# Designing a minibinder for a Kutzneria deaminase

The target is the nucleic acid/nucleotide deaminase of a polymorphic system toxin from Kutzneria.

Target sequence: MSTSEPSRPPWARDAVWAAEVGKEIDPATTDPRTHVTTGIVFDDDGFRFDELVISGEHSEWFVKADAYLREHLTSPAVRKPRLTAVPVASHVEVQLAMLMREFNIKHLTVVINHDSICSGFLSCPRAVAAILPRGSALTVWTRGAGLPSVLEGRRR

Starting binder: PRASREEARELAEKVVGYFMFAVSLMLYIEEIEDEEAERIFLENLEELKRELWDYVERNAGRMSEEELYEALMRIAKARFEEVLAEVREEKRRR

The two are predicted to dock like this:
Amino acid sequence: MSTSEPSRPPWARDAVWAAEVGKEIDPATTDPRTHVTTGIVFDDDGFRFDELVISGEHSEWFVKADAYLREHLTSPAVRKPRLTAVPVASHVEVQLAMLMREFNIKHLTVVINHDSICSGFLSCPRAVAAILPRGSALTVWTRGAGLPSVLEGRRR
Amino acid sequence: PRASREEARELAEKVVGYFMFAVSLMLYIEEIEDEEAERIFLENLEELKRELWDYVERNAGRMSEEELYEALMRIAKARFEEVLAEVREEKRRR
């Protein structure tokens, strides 16, 4: 065991590793009303979390992320939206960002069973950036990807 | 089943809320100054409301809730992409 050299995180591995990991989870449905994304999470030493992360509004991490985004990230210069919930907070990426923030985790890698990260209008990258502090990042392997996506924090 | 006018208006209000959140988040992340952020937000919000209310007026009673929601979201996404382009251009000029 090398204690003086930084561990190479799993996200530095090629797509073969990610595809092999992804075989353990079923492909996500594309139906938005029954959409369930599942993620397998690894730390920088390559140790796998015992629990899968699953999208949905019943997770404590959804509740925490939703509350955080609703209360801490709207600009004071603009009117607050009247929302019952923030939709992206239910996504694996955003739930993980909230977990990372709560436990001061600098980096995690997740392999998800969805073929894309939500972007554009209700953007997981922007939500993750708003939750994670600068210097923290989440590496995401989507199903079938040749390269990972790195979602960096921008919170000051 | 077809959405009532009241249900259609409730869907439009939900979509307005999502747009407000999405634009607010984007302006925050892109570090747009408060005065400019307020201008961009309010101008585009008013235009979106007009677009969504016009759509609801024409189509309530003719679509299911699911069909209507998808159409309203498509309108909001299109407006959002215009806002994003405006923000990116503003940043390039500075």
């Amino acid at each position: 065991m090398s204690t003086s050299e930084p561990s190479r995180p799993p996200w530095a591995r090629d797509a073969v590793w990610a595809a092999e990991v992804g075989k353990e989870i079923d492909p996500a449905t594309t139906d938005p009303r029954t959409h369930v994304t599942t993620g397998i999470v690894f730390d920088d030493d390559g140790f796998r979390f015992d629990e899968l992360v699953i999208s949905g509004e019943h997770s404590e991490w959804f509740v925490k992320a939703d509350a955080y985004l609703r209360e801490h990230l709207t600009s004071p210069a603009v009117r607050k939206p009247r929302l019952t919930a923030v939709p992206v907070a239910s996504h694996v990426e955003v739930q993980l960002a909230m977990l990372m923030r709560e436990f001061n985790i600098k980096h995690l890698t997740v392999v998800i069973n969805h073929d894309s990260i939500c972007s554009g209008f209700l953007s997981c990258p922007r939500a993750v950036a708003a939750i994670l502090p600068r210097g923290s990042a989440l590496t995401v392997w989507t199903r079938g990807a040749g390269l990972p996506s790195v979602l960096e924090g921008r919170r000051r | 089943p077809r959405a009532s006018r009241e249900e259609a208006r409730e869907l439009a209000e939900k979509v307005v809320g999502y747009f407000m959140f999405a634009v607010s988040l984007m302006l925050y992340i892109e570090e747009i100054e408060d005065e400019e952020a307020e201008r961009i937000f309010l101008e585009n919000l008013e235009e979106l409301k007009r677009e969504l209310w016009d759509y609801v007026e024409r189509n309530a009673g003719r679509m299911s809730e699911e069909e209507l929601y998808e159409a309203l979201m498509r309108i909001a996404k299109a407006r959002f992409e215009e806002v994003l382009a405006e923000v990116r251009e503003e940043k390039r000029r500075r």

All structures and binding effects here are computed predictions, not laboratory measurements.

## E13D+L25Y+E30L

Problem: How does the binder respond to E13D+L25Y+E30L in helix 1?

Solution: Predicted binding is sharply reduced, and the variant cannot be placed reliably. Binder Leu25 originally rests against target Arg126 and Ala127, while Glu30 grazes target Arg154 and Glu13 has no steady partner. Tyrosine may crowd position 25, but no swap is isolated.

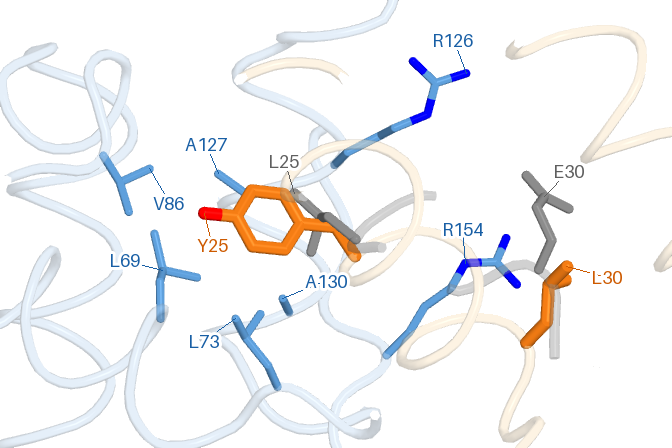
L25Y and E30L near target Arg126, Ala127 and Arg154, with old side chains gray, new ones orange and target residues blue. In every panel, a dashed line is a polar contact in that particular model; the discussion ignores those that don't recur across predictions.

## A22R

Problem: What does A22R do in helix 1?

Solution: Predicted affinity is far lower, with no dependable binding position. Binder Ala22 sits against target Phe121, where a long, charged side chain probably cannot fit.

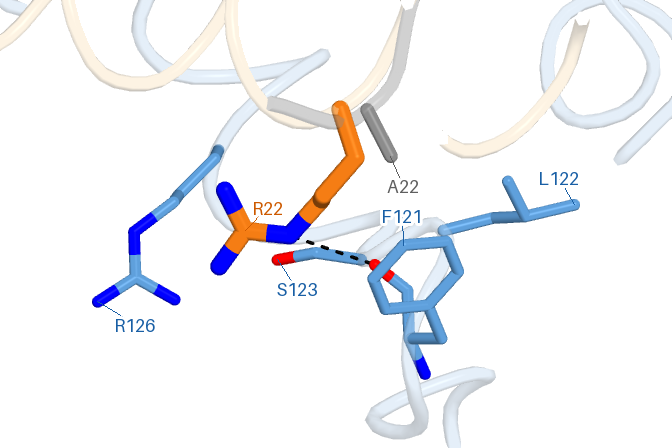
A22R near target Phe121 and Leu122.

## F21D

Problem: How does F21D, in helix 1, fare?

Solution: It scores far below the incumbent, still the starting design, and its placement is uncertain. Binder Phe21 covers target Leu69, Pro81, Leu83 and Val86. Aspartate likely sacrifices that packing and puts a charge on a hydrophobic patch.

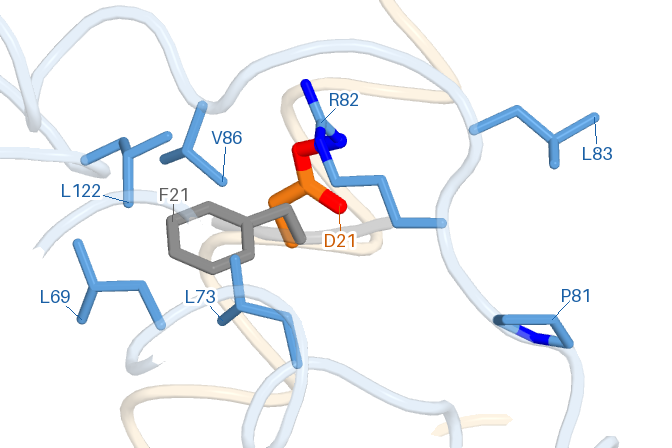
F21D near target Leu69, Pro81, Leu83 and Val86.

## A22P+L25V+F80A

Problem: What follows from A22P+L25V+F80A, spanning helices 1 and 3?

Solution: Predicted binding is greatly reduced, and no trustworthy complex emerges. The original binder residues together cover target Phe121, Arg126 and Ala127. Proline may distort helix 1 and the smaller side chains may leave gaps, but these effects cannot be separated.

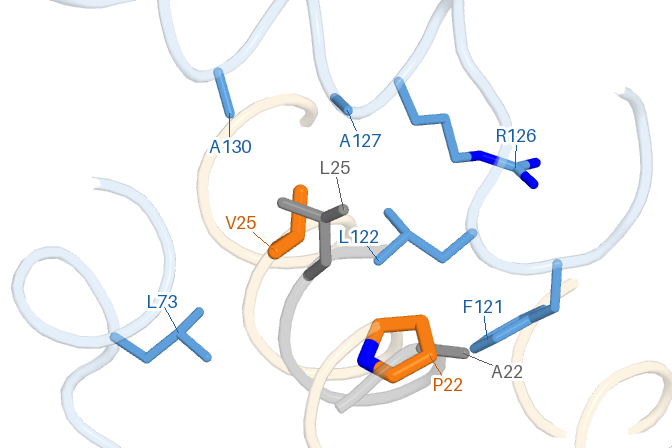
A22P and L25V near target Phe121, Arg126 and Ala127.

## F21M+E38D+M73F

Problem: What happens with F21M+E38D+M73F, a swap in each helix?

Solution: Predicted affinity is lower. Binder Met21 keeps target Val86 but trades Leu69, Pro81 and Leu83 for Leu73 and Leu122. Binder position 38 still skims target Ala77, and position 73 still meets target Phe121. Losing the ring at 21 is a plausible, unproven cause.

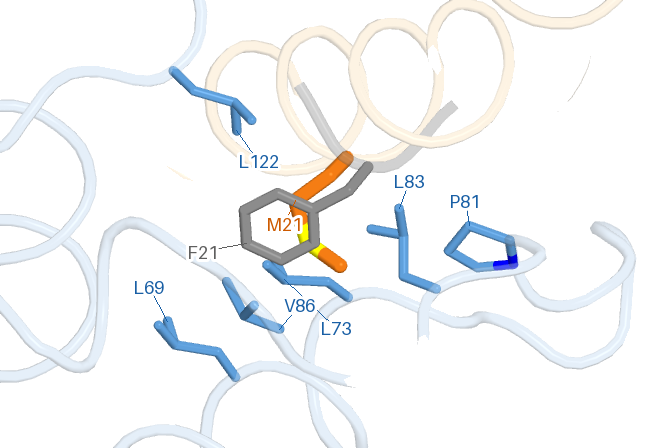
F21M near target Leu69, Leu73, Val86 and Leu122.

## L25M+A37D+F41R

Problem: How does L25M+A37D+F41R, across helices 1 and 2, compare?

Solution: It scores below the incumbent. Binder Met25 adds target Leu73 to its partners, Arg41 hydrogen-bonds to the target's Leu73 backbone, and Asp37 loses a faint touch on target Val78. The mostly added contacts do not explain the decline.

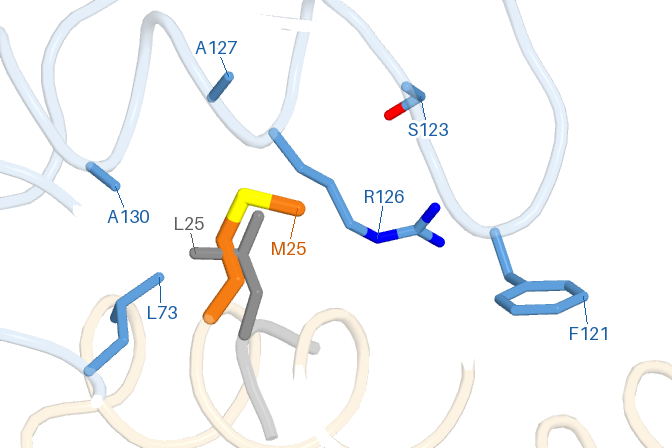
L25M near target Leu73, Arg126 and Ala127.

## E38A

Problem: What is the effect of E38A in helix 2?

Solution: Predicted binding is essentially unchanged. Binder Ala38 settles against target Ala77, which the glutamate only brushes, but this small contact apparently adds little. The incumbent stays.

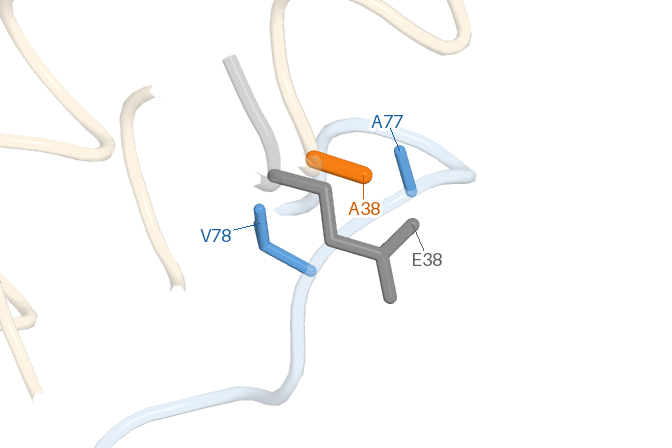
E38A near target Ala77 and Val78.

## D34M

Problem: What does D34M bring to helix 2?

Solution: Predicted affinity is about the same. Binder Asp34 grazes target Ala77, whereas Met34 leans on target Pro76, perhaps too peripherally to matter. The swap is not kept.

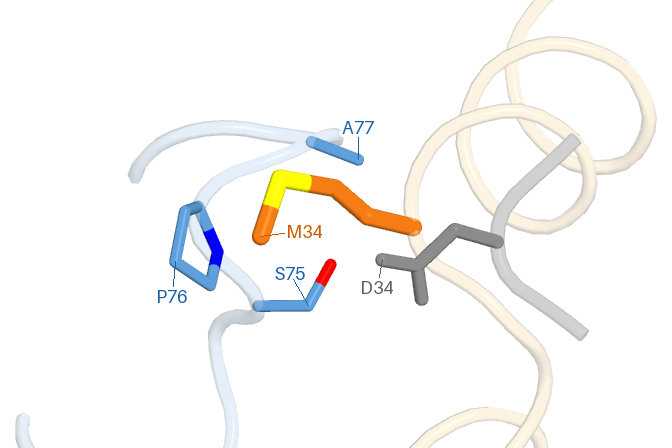
D34M near target Pro76 and Ala77.

## M20E

Problem: What comes of M20E in helix 1?

Solution: Predicted binding is improved, making this variant the incumbent. Binder Met20 lies against target Pro81; Glu20 instead forms a salt bridge with target Arg82. Binder Glu33 also pairs with target Arg155. An acid plausibly suits the basic target loop beside position 20.

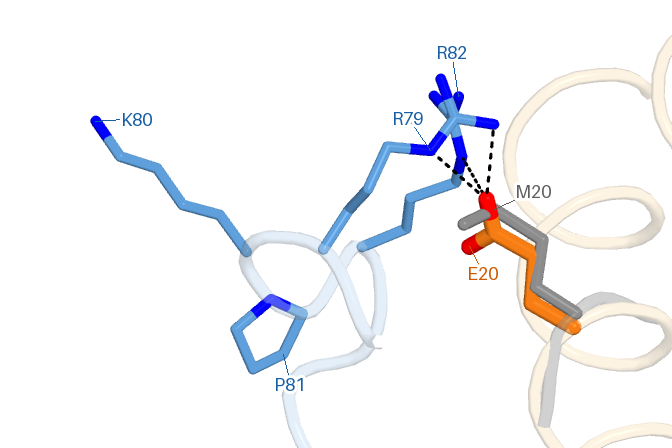
M20E near target Pro81 and Arg82.

## I29T

Problem: How does I29T, late in helix 1, perform?

Solution: It scores above the incumbent and replaces it. Binder Thr29 gives up the isoleucine's contacts with target Ala129 and Ala130 but hydrogen-bonds to target Arg126. Binder Glu30 now pairs with that arginine, and Tyr28 hydrogen-bonds to target Arg155 and the Arg156 backbone. This arginine-rich edge seems to prefer polar partners.

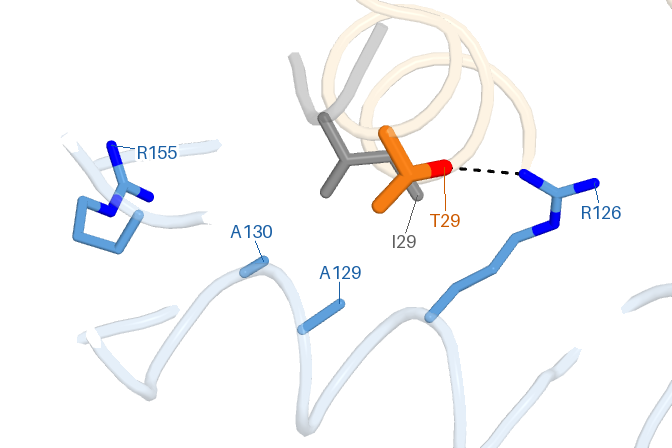
I29T near target Arg126, Ala129 and Ala130.

## A22I+T29I+K77R

Problem: Where does A22I+T29I+K77R, in helices 1 and 3, lead?

Solution: Predicted affinity is much lower. Binder Ile29 loses the hydrogen bond to target Arg126. Binder Ile22 still meets target Phe121, but Arg77 only brushes that ring, which Lys77 lies against. Undoing I29T and enlarging position 22 may both contribute.

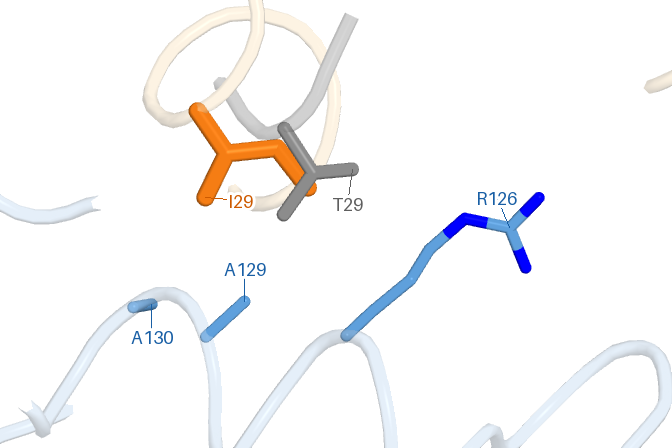
T29I near target Arg126, Ala129 and Ala130.

## E31D

Problem: What does E31D do in the loop after helix 1?

Solution: It scores level with the incumbent and is dropped. Binder Asp31 keeps the glutamate's salt bridge to target Arg134 and adds Arg154 and Arg156. Such extra pairs may be worth little when exposed to water.

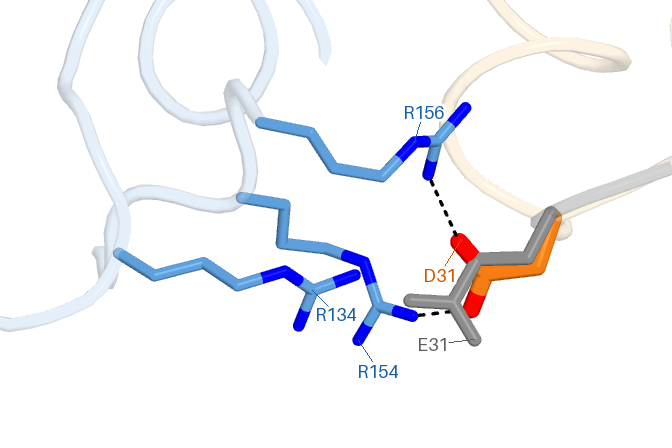
E31D near target Arg134, Arg154 and Arg156.

## F19K

Problem: How does F19K affect helix 1?

Solution: Predicted binding is strongly reduced. Binder Lys19 touches target Phe121, as Phe19 does in the incumbent, but a flexible, charged chain is probably a poor substitute for an aromatic neighbor. Binder Glu20 also loses its salt bridge to target Arg82.

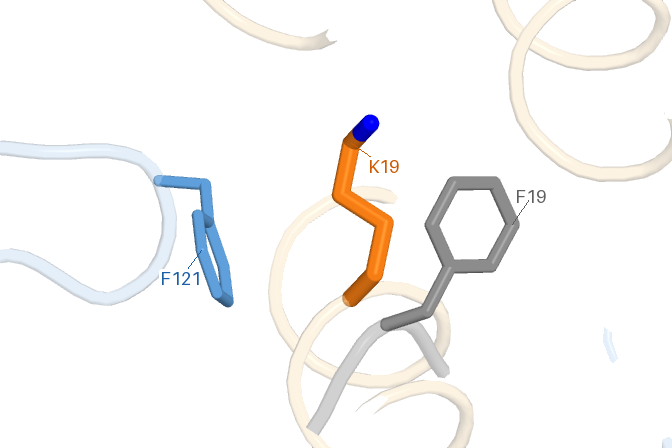
F19K near target Phe121.

## G17F+S24K+K49R

Problem: What results from G17F+S24K+K49R in helices 1 and 2?

Solution: Predicted affinity is higher, and the variant becomes the incumbent, with the binder shifting on the target. Where binder Gly17 skims target Arg82 and Leu83, Phe17 nestles among Leu73, Lys80, Pro81, Thr84 and Val86. Binder position 24 keeps touching target Leu73. Binder Lys49 sits near the like-charged target Arg82; Arg49 instead hydrogen-bonds to the target's Ala77 backbone. Added packing and eased repulsion could both help, but neither is tested alone.

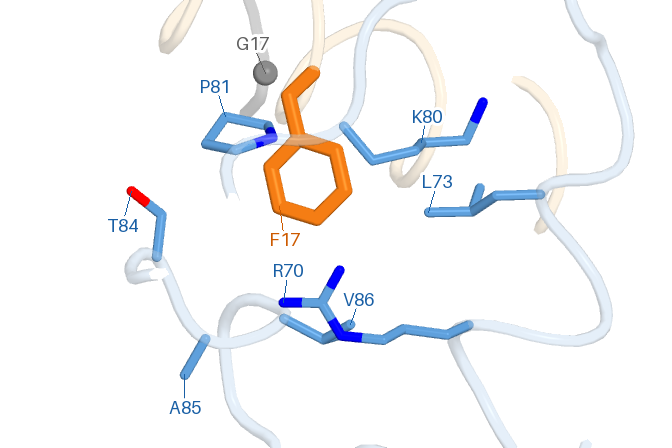
G17F near target Leu73, Lys80, Pro81, Thr84 and Val86.

## F21Y

Problem: What difference does F21Y make in helix 1?

Solution: Predicted binding is roughly unchanged, so the incumbent stays. Binder Tyr21 retains target Leu73, Val86 and Pro87, exchanging Leu69 and Val88 for Leu122 and a hydrogen bond to the Ser123 backbone. Gains and losses appear to balance.

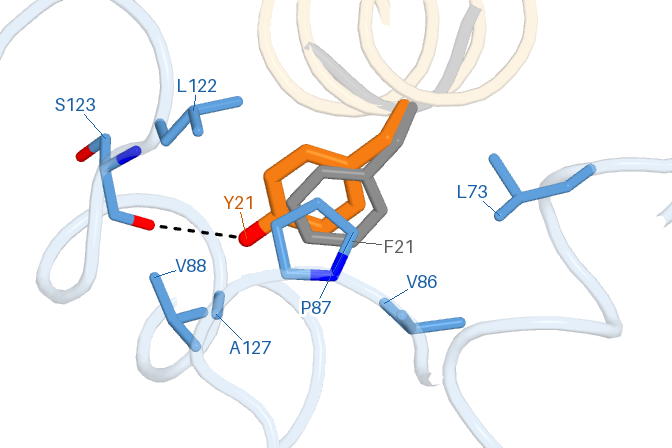
F21Y near target Leu73, Val86, Leu122 and Ser123.

## The final design

The best design carries G17F+M20E+S24K+I29T+K49R. It scores far above the start, with a confidently predicted interface.

Final binder: PRASREEARELAEKVVFYFEFAVKLMLYTEEIEDEEAERIFLENLEELRRELWDYVERNAGRMSEEELYEALMRIAKARFEEVLAEVREEKRRR

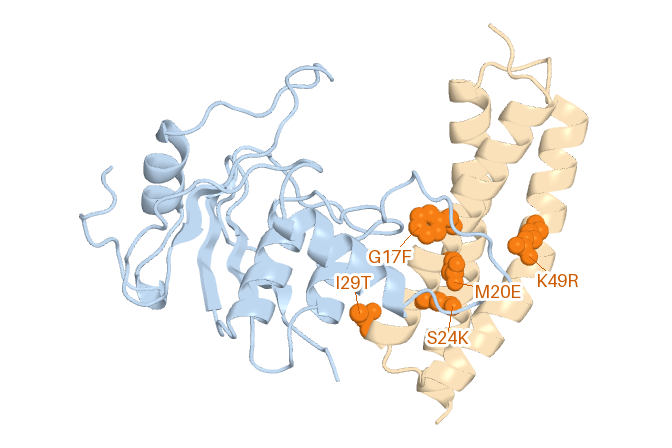
The final complex, with the target pale blue, the binder pale orange and changed side chains as orange spheres.

## What this target wants

The predictions favor a hydrophobic center on binder helix 1: an aromatic ring at 21, and probably at 17, against the target patch around Leu73 and Val86. Near target Phe121 they favor binder Phe19 and a small Ala22, with Met73, Ala76, Lys77 and Phe80 of helix 3 also surrounding that ring. Binder Leu25 remains against target Arg126 and Ala127, though it is never swapped alone.

Around this center, they favor polar partners for the target's basic residues: binder Glu20, finally paired with target Lys80, and Thr29 beside target Arg126.

They argue against aspartate at binder position 21, lysine at 19 and, probably, bulk or proline at 22. Extra contacts at 31, 34 and 38 bring no clear predicted gain.